Nanobody substitutions at the surface of a Paenibacillus alpha/beta hydrolase

This site on a Paenibacillus alpha/beta hydrolase posed a mixed chemical problem. Nonpolar side chains on strands, helices and loops lay among charged residues and exposed backbone, so a nanobody had to cover the greasy patches without stranding polar groups. All structures and outcomes here were computed by prediction, with nothing measured in a laboratory.

Target sequence: MVSMSSRMVEIADFPSVNLGNTRSLYVYLPPSYHVNTEKRYAVLYMHDGQHVFSADVTGESWEMHETADRLVSEGRMEEIIIVGIATVPHQRLNEYFHDNPRMHEVTDPPFAGEQYEAFIIEEVMPYMNATFRTLQGPEHTAMMGSSAGGIVTYNIGFRRPEIFGSPFS

Starting nanobody: QVQLVESGGGLVQAGDSLRLSCAASGRTSSLRVMGWFRQAPGKERERVASILLVIGLRDYADSVKGRFTISRDNAKRTLYLQMNTLKPEDTAVYYCAAKDASGKTYWGQGTQVTVSS

Predicted structure:
């Protein structure tokens, strides 16, 4: 009997041409992924991936695993793939801000928000779409983050509605 | 830009069920989040339920958990609220709301739900 359980995958040292650095990607695969080999899934990209799926001083990562599994079992969320994009030490704020006059009041240049956006769209997403059974297109692709991660989510979502959109097409 | 039209309200007895619908039209491809709010006389408008459209993540006010279910039909561009085990305190005007990529919120005109004892 094949058990329907979710799985967690770490893709360590994922390189970035756009940013010139490496980082981990953390992938949550929903319970049906390894049982229903024909099913494809919408994808949620989350900033601050080190807090989503990997343990830190607060232990938040396994709570998100249990939360996703619980929400699915309760019918409160569809089965989806979740991709946590880790931060690189000391570069979070620069990567999460696009260049504009108001950001010079918050942190010092250089602002790498455009390069981080390109990293997600040109490097992370194509890798995910080639490696996992994803549904592609703006109607199946979402992004989420908090604090500065919420700012970069808003900026990318506003700039690229053809990538991050709505199922009401 | 985006128009939201609610339907399905009415007068019912406590314990009954009712299903609200919200048809979205216009530039619906920009919508990211939808939800139901309600406002009883003399009270502030409160969130009842919400759904992130792409991933189907649903959230509910504590007062309706286990009784109300939010859902949507993507092909019909329609949001639903299934309201079970209705109570007199559920009496309110129910509003459909949607938020687009820019953060702009759109509201329907509302539909009255009245629950008699």
């Amino acid at each position: 009997m094949v058990s329907m359980s979710s799985r967690m995958v770490e893709i360590a040292d994922f390189p970035s041409v756009n940013l010139g650095n490496t980082r981990s990607l953390y992938v949550y695969l929903p319970p049906s992924y390894h049982v229903n080999t024909e099913k494809r899934y919408a994808v949620l990209y989350m900033h601050d991936g080190q807090h989503v799926f990997s343990a830190d001083v607060t232990g938040e990562s396994w709570e998100m695993h249990e939360t996703a599994d619980r929400l699915v079992s309760e019918g409160r969320m569809e089965e989806i793939i979740i991709v946590g994009i880790a931060t690189v030490p000391h570069q979070r704020l620069n990567e999460y801000f696009h260049d504009n006059p108001r950001m010079h009041e918050v942190t010092d240049p250089p602002f790498a928000g455009e390069q981080y956006e390109a990293f997600i769209i040109e490097e992370v997403m194509p890798y995910m779409n080639a490696t996992f059974r994803t549904l592609q297109g703006p109607e199946h692709t979402a992004m989420m983050g908090s604090s500065a991660g919420g700012i970069v989510t808003y900026n990318i979502g506003f700039r690229r509605p053809e990538i991050f959109g709505s199922p009401f097409s | 830009q985006v128009q939201l039209v609610e339907s399905g309200g009415g007068l019912v007895q406590a314990g009954d069920s009712l299903r609200l619908s919200c048809a979205a039209s216009g530039r619906t491809s920009s919508l990211r989040v939808m939800g139901w709010f309600r406002q009883a006389p003399g009270k502030e408008r409160e969130r009842v339920a919400s759904i992130l459209l792409v991933i189907g993540l649903r959230d509910y006010a504590d007062s309706v958990k286990g009784r109300f279910t939010i859902s949507r039909d993507n092909a019909k561009r329609t949001l639903y609220l299934q309201m079970n085990t209705l109570k007199p305190e559920d009496t309110a005007v129910y509003y459909c709301a949607a938020k687009d990529a820019s953060g702009k919120t759109y509201w329907g005109q509302g539909t009255q739900v009245t629950v008699s004892s």

Residues are numbered sequentially along each chain, not by an antibody scheme.

Trial 1. In the nanobody's CDR2, leucine 57, which rested against the target's Met77, was changed to methionine. The modelled interaction got weaker, and no reliable binding arrangement emerged. Methionine is also nonpolar, so the difference probably lay in leucine's branched, less flexible shape.

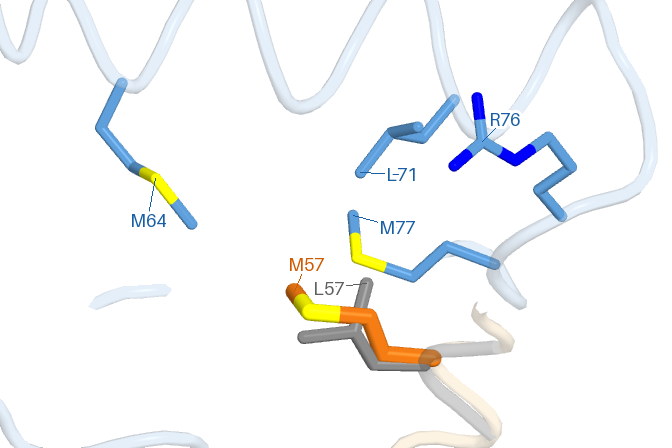
Leucine 57 to methionine near the target's Leu71, Arg76 and Met77, with the old side chain gray, the new one orange and target residues blue. These views use one predicted model apiece and draw its polar contacts as dashes; the text follows the consensus of the predictions, so the two can differ.

Trial 2. Arginine 32 in CDR1 became lysine, and leucine 53 in CDR2 became valine. The arginine had hydrogen-bonded to the target's Phe164 backbone and touched Gly165, while the leucine lay against target Pro167 and Phe168. The pair was predicted to destabilize the complex severely, leaving its geometry uncertain. Lysine offers fewer hydrogen-bond donors and valine less reach, but their effects could not be separated.

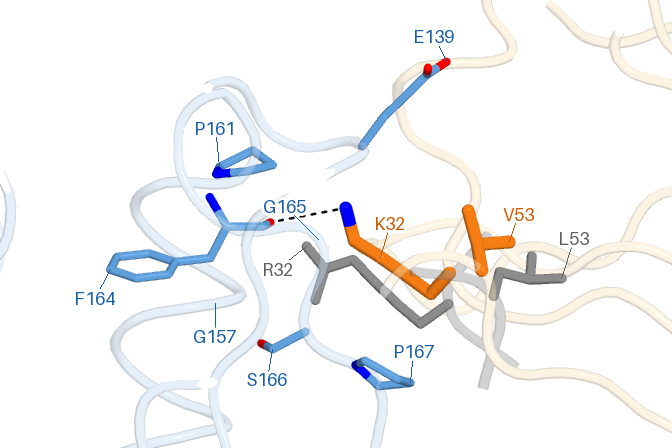
Arginine 32 to lysine and leucine 53 to valine, with target Phe164, Gly165 and Pro167.

Trial 3. Arginine 32, the partner of the target's Phe164 backbone, was changed on its own to glutamate. A large predicted loss followed, with no dependable placement of the nanobody. Glutamate cannot donate a hydrogen bond to a backbone carbonyl, which may explain the result.

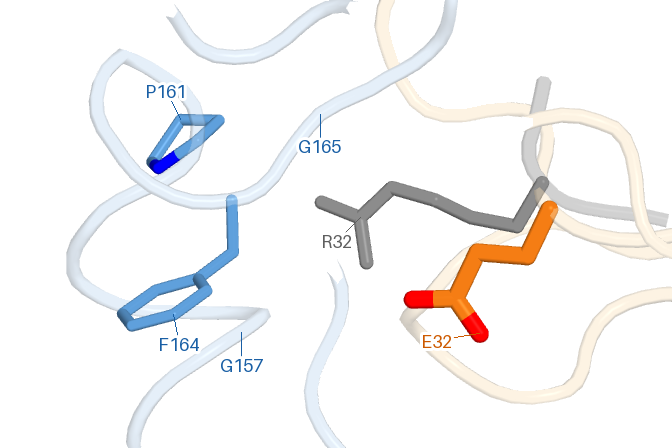
Arginine 32 to glutamate beside target Phe164 and Gly165.

Trial 4. Serine 29 in CDR1, which only grazed the target's Gly165, Ser166, Phe168 and Ser169, became valine. This was expected to reduce affinity sharply, and the model could not settle on a complex. A branched side chain may have crowded the loop or altered its conformation.

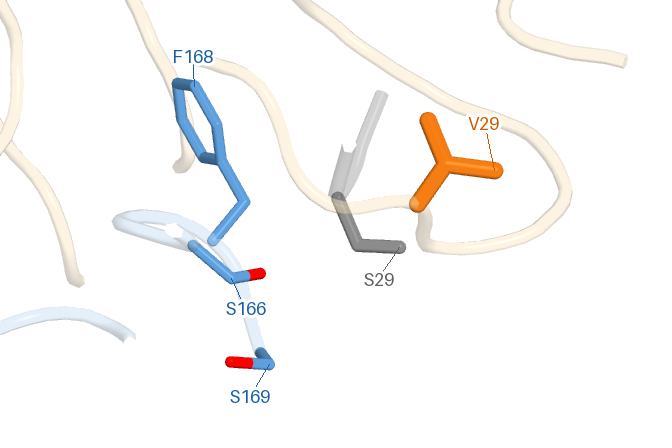
Serine 29 to valine near target Ser166, Phe168 and Ser169.

Trial 5. Glycine 56 in CDR2, in marginal contact with the target's Arg76, Met77 and Glu78, became aspartate. The modelled interaction got much weaker, with no trustworthy docking. Repulsion from target Glu78 was one possible cause, and the loss of glycine's backbone freedom another.

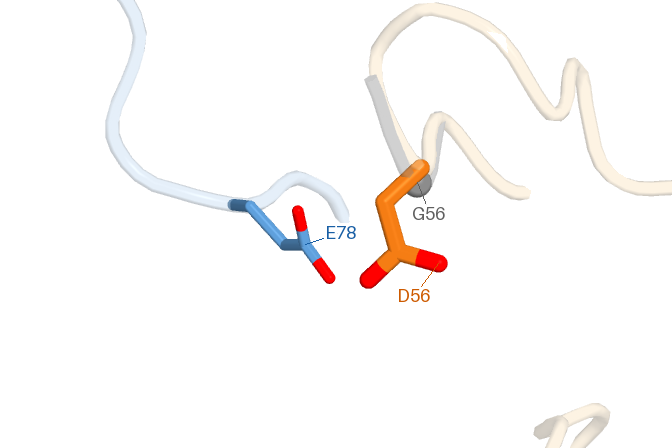
Glycine 56 to aspartate near target Glu78, with the variant overlaid on the earlier design's pose.

Trial 6. The nanobody's leucine 57, against target Met77, was changed to threonine. The result was a large predicted loss and an unresolved binding mode. Shorter and more polar, threonine probably covered this patch poorly.

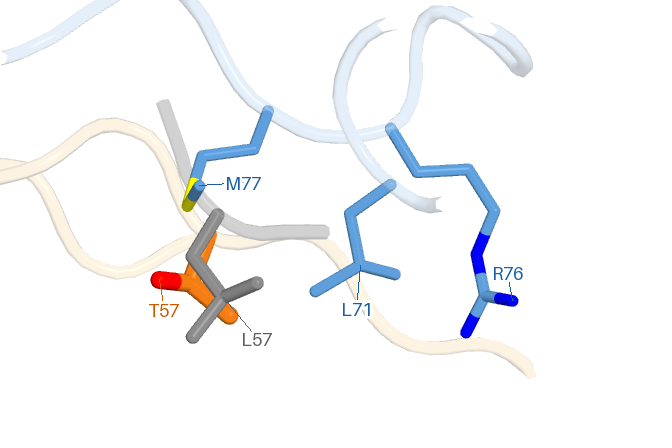
Leucine 57 to threonine, superimposed on the earlier design's pose, with target Leu71, Arg76 and Met77.

Trial 7. In CDR2, leucine 52 became isoleucine and arginine 58 became glutamine. The leucine had only brushed target Met144, while the arginine lay against target Arg76, their backbones hydrogen-bonded. The pair was predicted to stabilize the complex and became the best design so far. Ile52 now packed against Met144. Gln58 kept the old contacts and added hydrogen bonds to target Arg76 and the Gly75 backbone, although the nanobody's Thr28 lost its bond to the target's Phe168 backbone. Closer packing or relief of repulsion between the arginines could have helped, but neither substitution was tested alone.

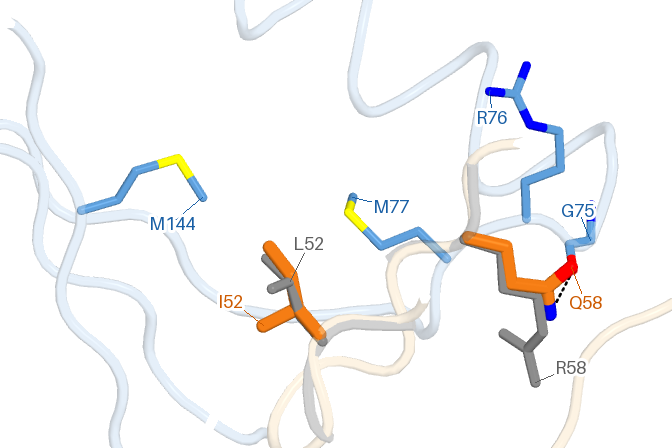
Leucine 52 to isoleucine and arginine 58 to glutamine, with target Gly75, Arg76 and Met144.

Trial 8. On this new background, serine 29 in CDR1 became threonine and leucine 53 in CDR2 became alanine. The serine had skimmed the target's C-terminal loop, where the leucine contacted Pro167 and Phe168. Affinity was expected to fall steeply, and no convincing complex formed in the model. Added branching at 29, lost nonpolar surface at 53, or both may have been responsible.

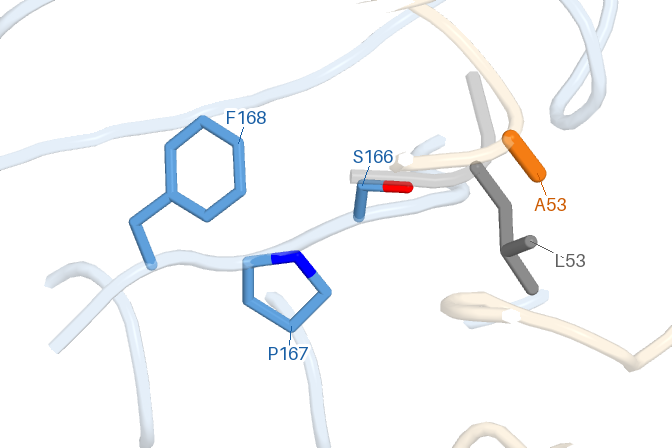
Leucine 53 to alanine beside target Ser166, Pro167 and Phe168.

Trial 9. The nanobody's glycine 56, at the edge of target residues 76 to 78, became serine. This was predicted to destabilize the complex greatly, leaving the nanobody's position in doubt. Since neutral serine fared badly as aspartate had, tight space or a backbone conformation peculiar to glycine seemed a better explanation than charge.

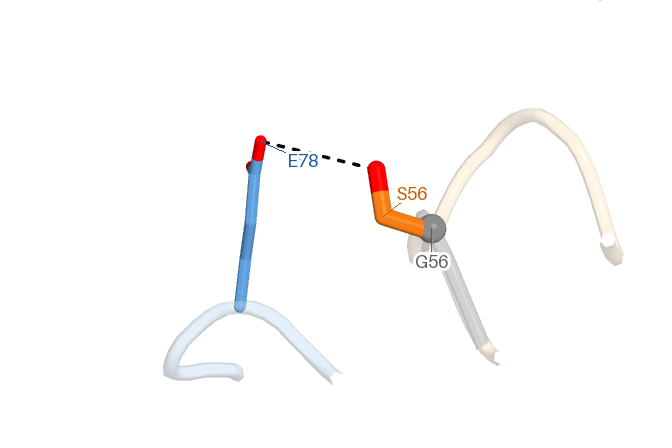
Glycine 56 to serine near target Glu78.

Trial 10. Lysine 99 in CDR3, which had no consistent contact with the target, became glutamate. The modelled interaction got stronger, and the substitution was carried forward. Glu99 had no persistent partner either, and the nanobody's Arg32 stopped touching target Gly165. The contacts did not explain the gain, which might have reflected altered electrostatics or loop shape.

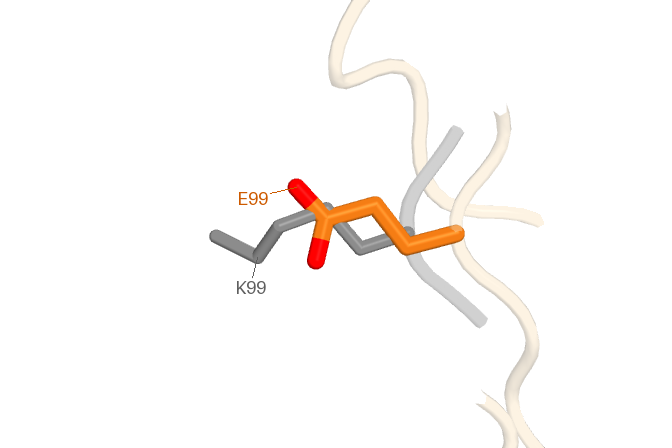
Lysine 99 to glutamate, with no target residue close enough to be drawn.

Trial 11. Valine 54 in CDR2, seated against the target's Glu139, His140, Thr141 and Ala142, became leucine. The predicted loss was large. Leu54 exchanged Glu139 for target Pro167, and the salt bridge between nanobody Asp59 and target Arg76 disappeared, though nanobody Thr28 and Arg72 gained contacts with target Phe168. The longer side chain probably displaced CDR2.

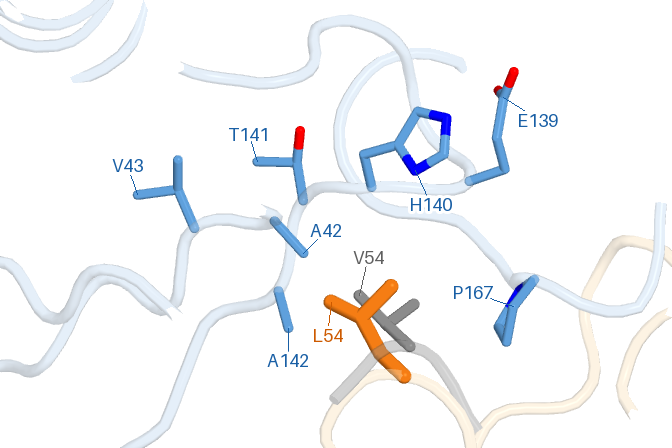
Valine 54 to leucine among target Glu139, His140, Thr141, Ala142 and Pro167.

Trial 12. Serine 30 in CDR1, scarcely touching target Ser166, became glutamine. Predicted affinity was essentially unchanged, and the substitution was not kept. Gln30 reached target Pro161, while nanobody Thr28 gained hydrogen bonds to target Ser166 and Phe168, and nanobody Arg72 met Phe168. Additional contacts evidently did not guarantee a gain.

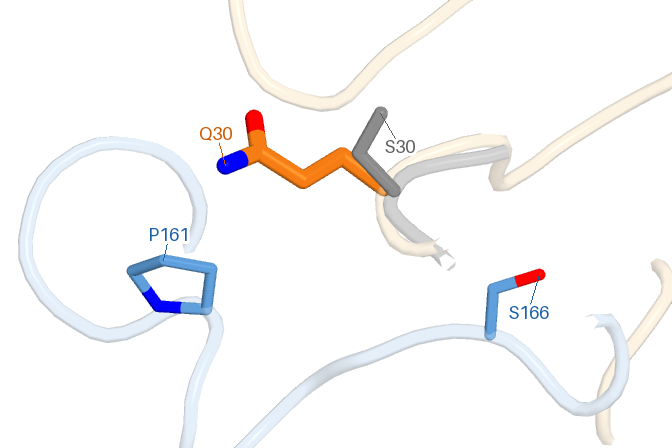
Serine 30 to glutamine with target Pro161 and Ser166.

Trial 13. Isoleucine 55 in CDR2 became phenylalanine. It had nestled against the target's Leu44 and Ile80, with a backbone hydrogen bond to Glu78. The modelled interaction got far weaker, and no credible arrangement was found. The rigid ring was probably too bulky for this nonpolar recess.

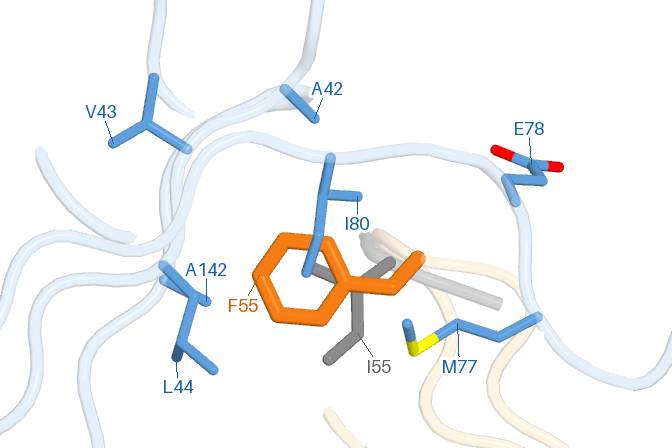
Isoleucine 55 to phenylalanine near target Leu44, Glu78 and Ile80.

Trial 14. The nanobody's leucine 57, by now touching both Leu71 and Met77 of the target, became glutamate. This was expected to reduce affinity greatly. Glu57 kept Met77 but lost Leu71, and new CDR1 contacts with target Phe164 and Phe168 did not compensate. A carboxylate is costly to bury, and with the methionine and threonine results this suggested a need for both leucine's shape and its nonpolar character.

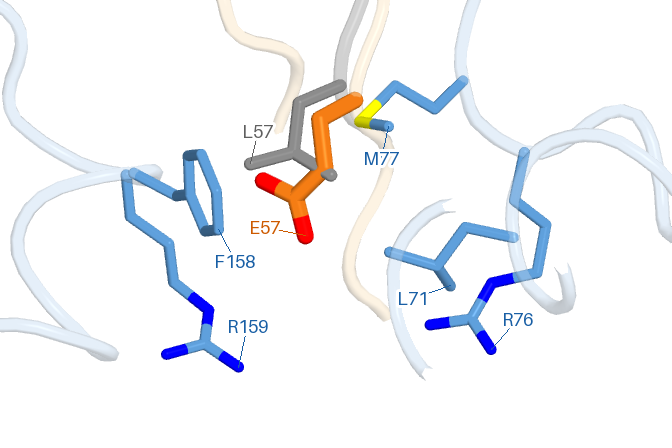
Leucine 57 to glutamate with target Leu71, Arg76 and Met77.

Trial 15. Alanine 101 in CDR3, which lightly touched the target's Tyr154, Gly157 and Phe158, became glutamine. A predicted gain made this the best design so far. Gln101 lay against target Gly157, Phe164 and Gly165 and hydrogen-bonded to the Gly165 backbone, probably filling space that alanine left open. Nanobody Thr28, Arg32 and Arg72 gained contacts with target Ser166, Met143 and Phe168, respectively. Nanobody Leu31 lost its backbone bond to target Ser166, as did nanobody Ser102 with target Tyr154.

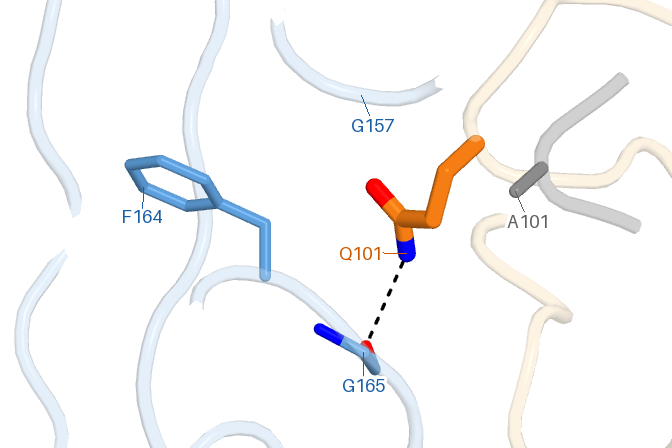
Alanine 101 to glutamine against target Gly157, Phe164 and Gly165.

Trial 16. Leucine 31 in CDR1, only glancing off the target's Gly165, Ser166 and Phe168, became aspartate. This was predicted to destabilize the complex markedly, even though the Asp31 backbone hydrogen-bonded to target Ser166. The contacts did not account for the loss, but the leucine may have supported the loop's fold.

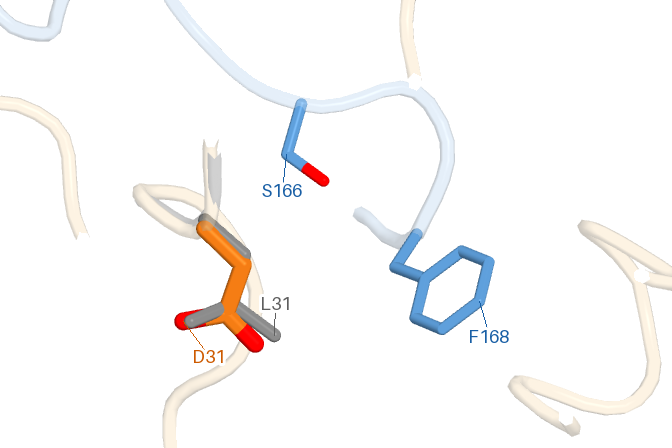
Leucine 31 to aspartate near target Ser166 and Phe168.

The best design overall came from trial 15 and carried Ile52, Gln58, Glu99 and Gln101. Its interface was modelled with confidence, and its predicted interaction was far stronger than that of the starting nanobody.

Final nanobody: QVQLVESGGGLVQAGDSLRLSCAASGRTSSLRVMGWFRQAPGKERERVASIILVIGLQDYADSVKGRFTISRDNAKRTLYLQMNTLKPEDTAVYYCAAEDQSGKTYWGQGTQVTVSS

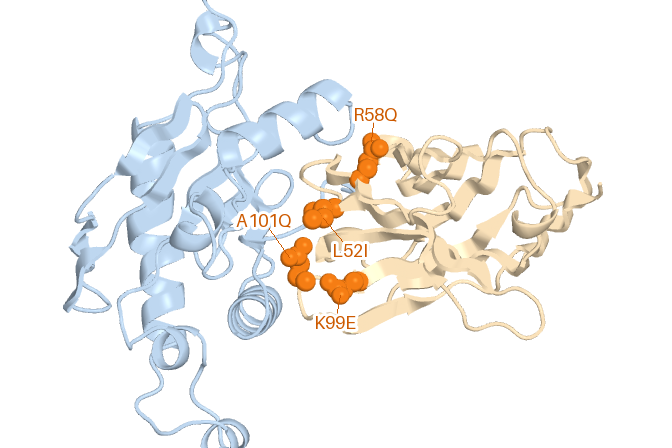
The final complex, with the target pale blue, the nanobody pale orange and the substituted side chains as orange spheres.

For this target, the predictions favored closely fitted aliphatic side chains in CDR2: Val54 against target residues 139 to 142, Ile55 against target Leu44 and Ile80, and Leu57 against target Leu71 and Met77. The target's Phe168 was surrounded by nanobody Ala24, Thr28, Met34, Leu53, Arg72, Asn74 and Arg77, although none of these was varied alone.

Around that core, they favored side chains able to hydrogen-bond to target backbone, namely Arg32, Gln101 and Gln58, the last tested only alongside Ile52. Nanobody Asp59 and Arg72 formed salt bridges with target Arg76 and Glu78, respectively. Glutamate was preferred to lysine at 99, and in the final model it hydrogen-bonded to target Tyr154.

The predictions argued against extra bulk at nanobody positions 54 and 55, a side chain at 56, branching at 29, and acidic residues at 31, 32 or 57. Even lightly contacting loop residues could be sensitive, so a sparse contact was no assurance that a position was free to change.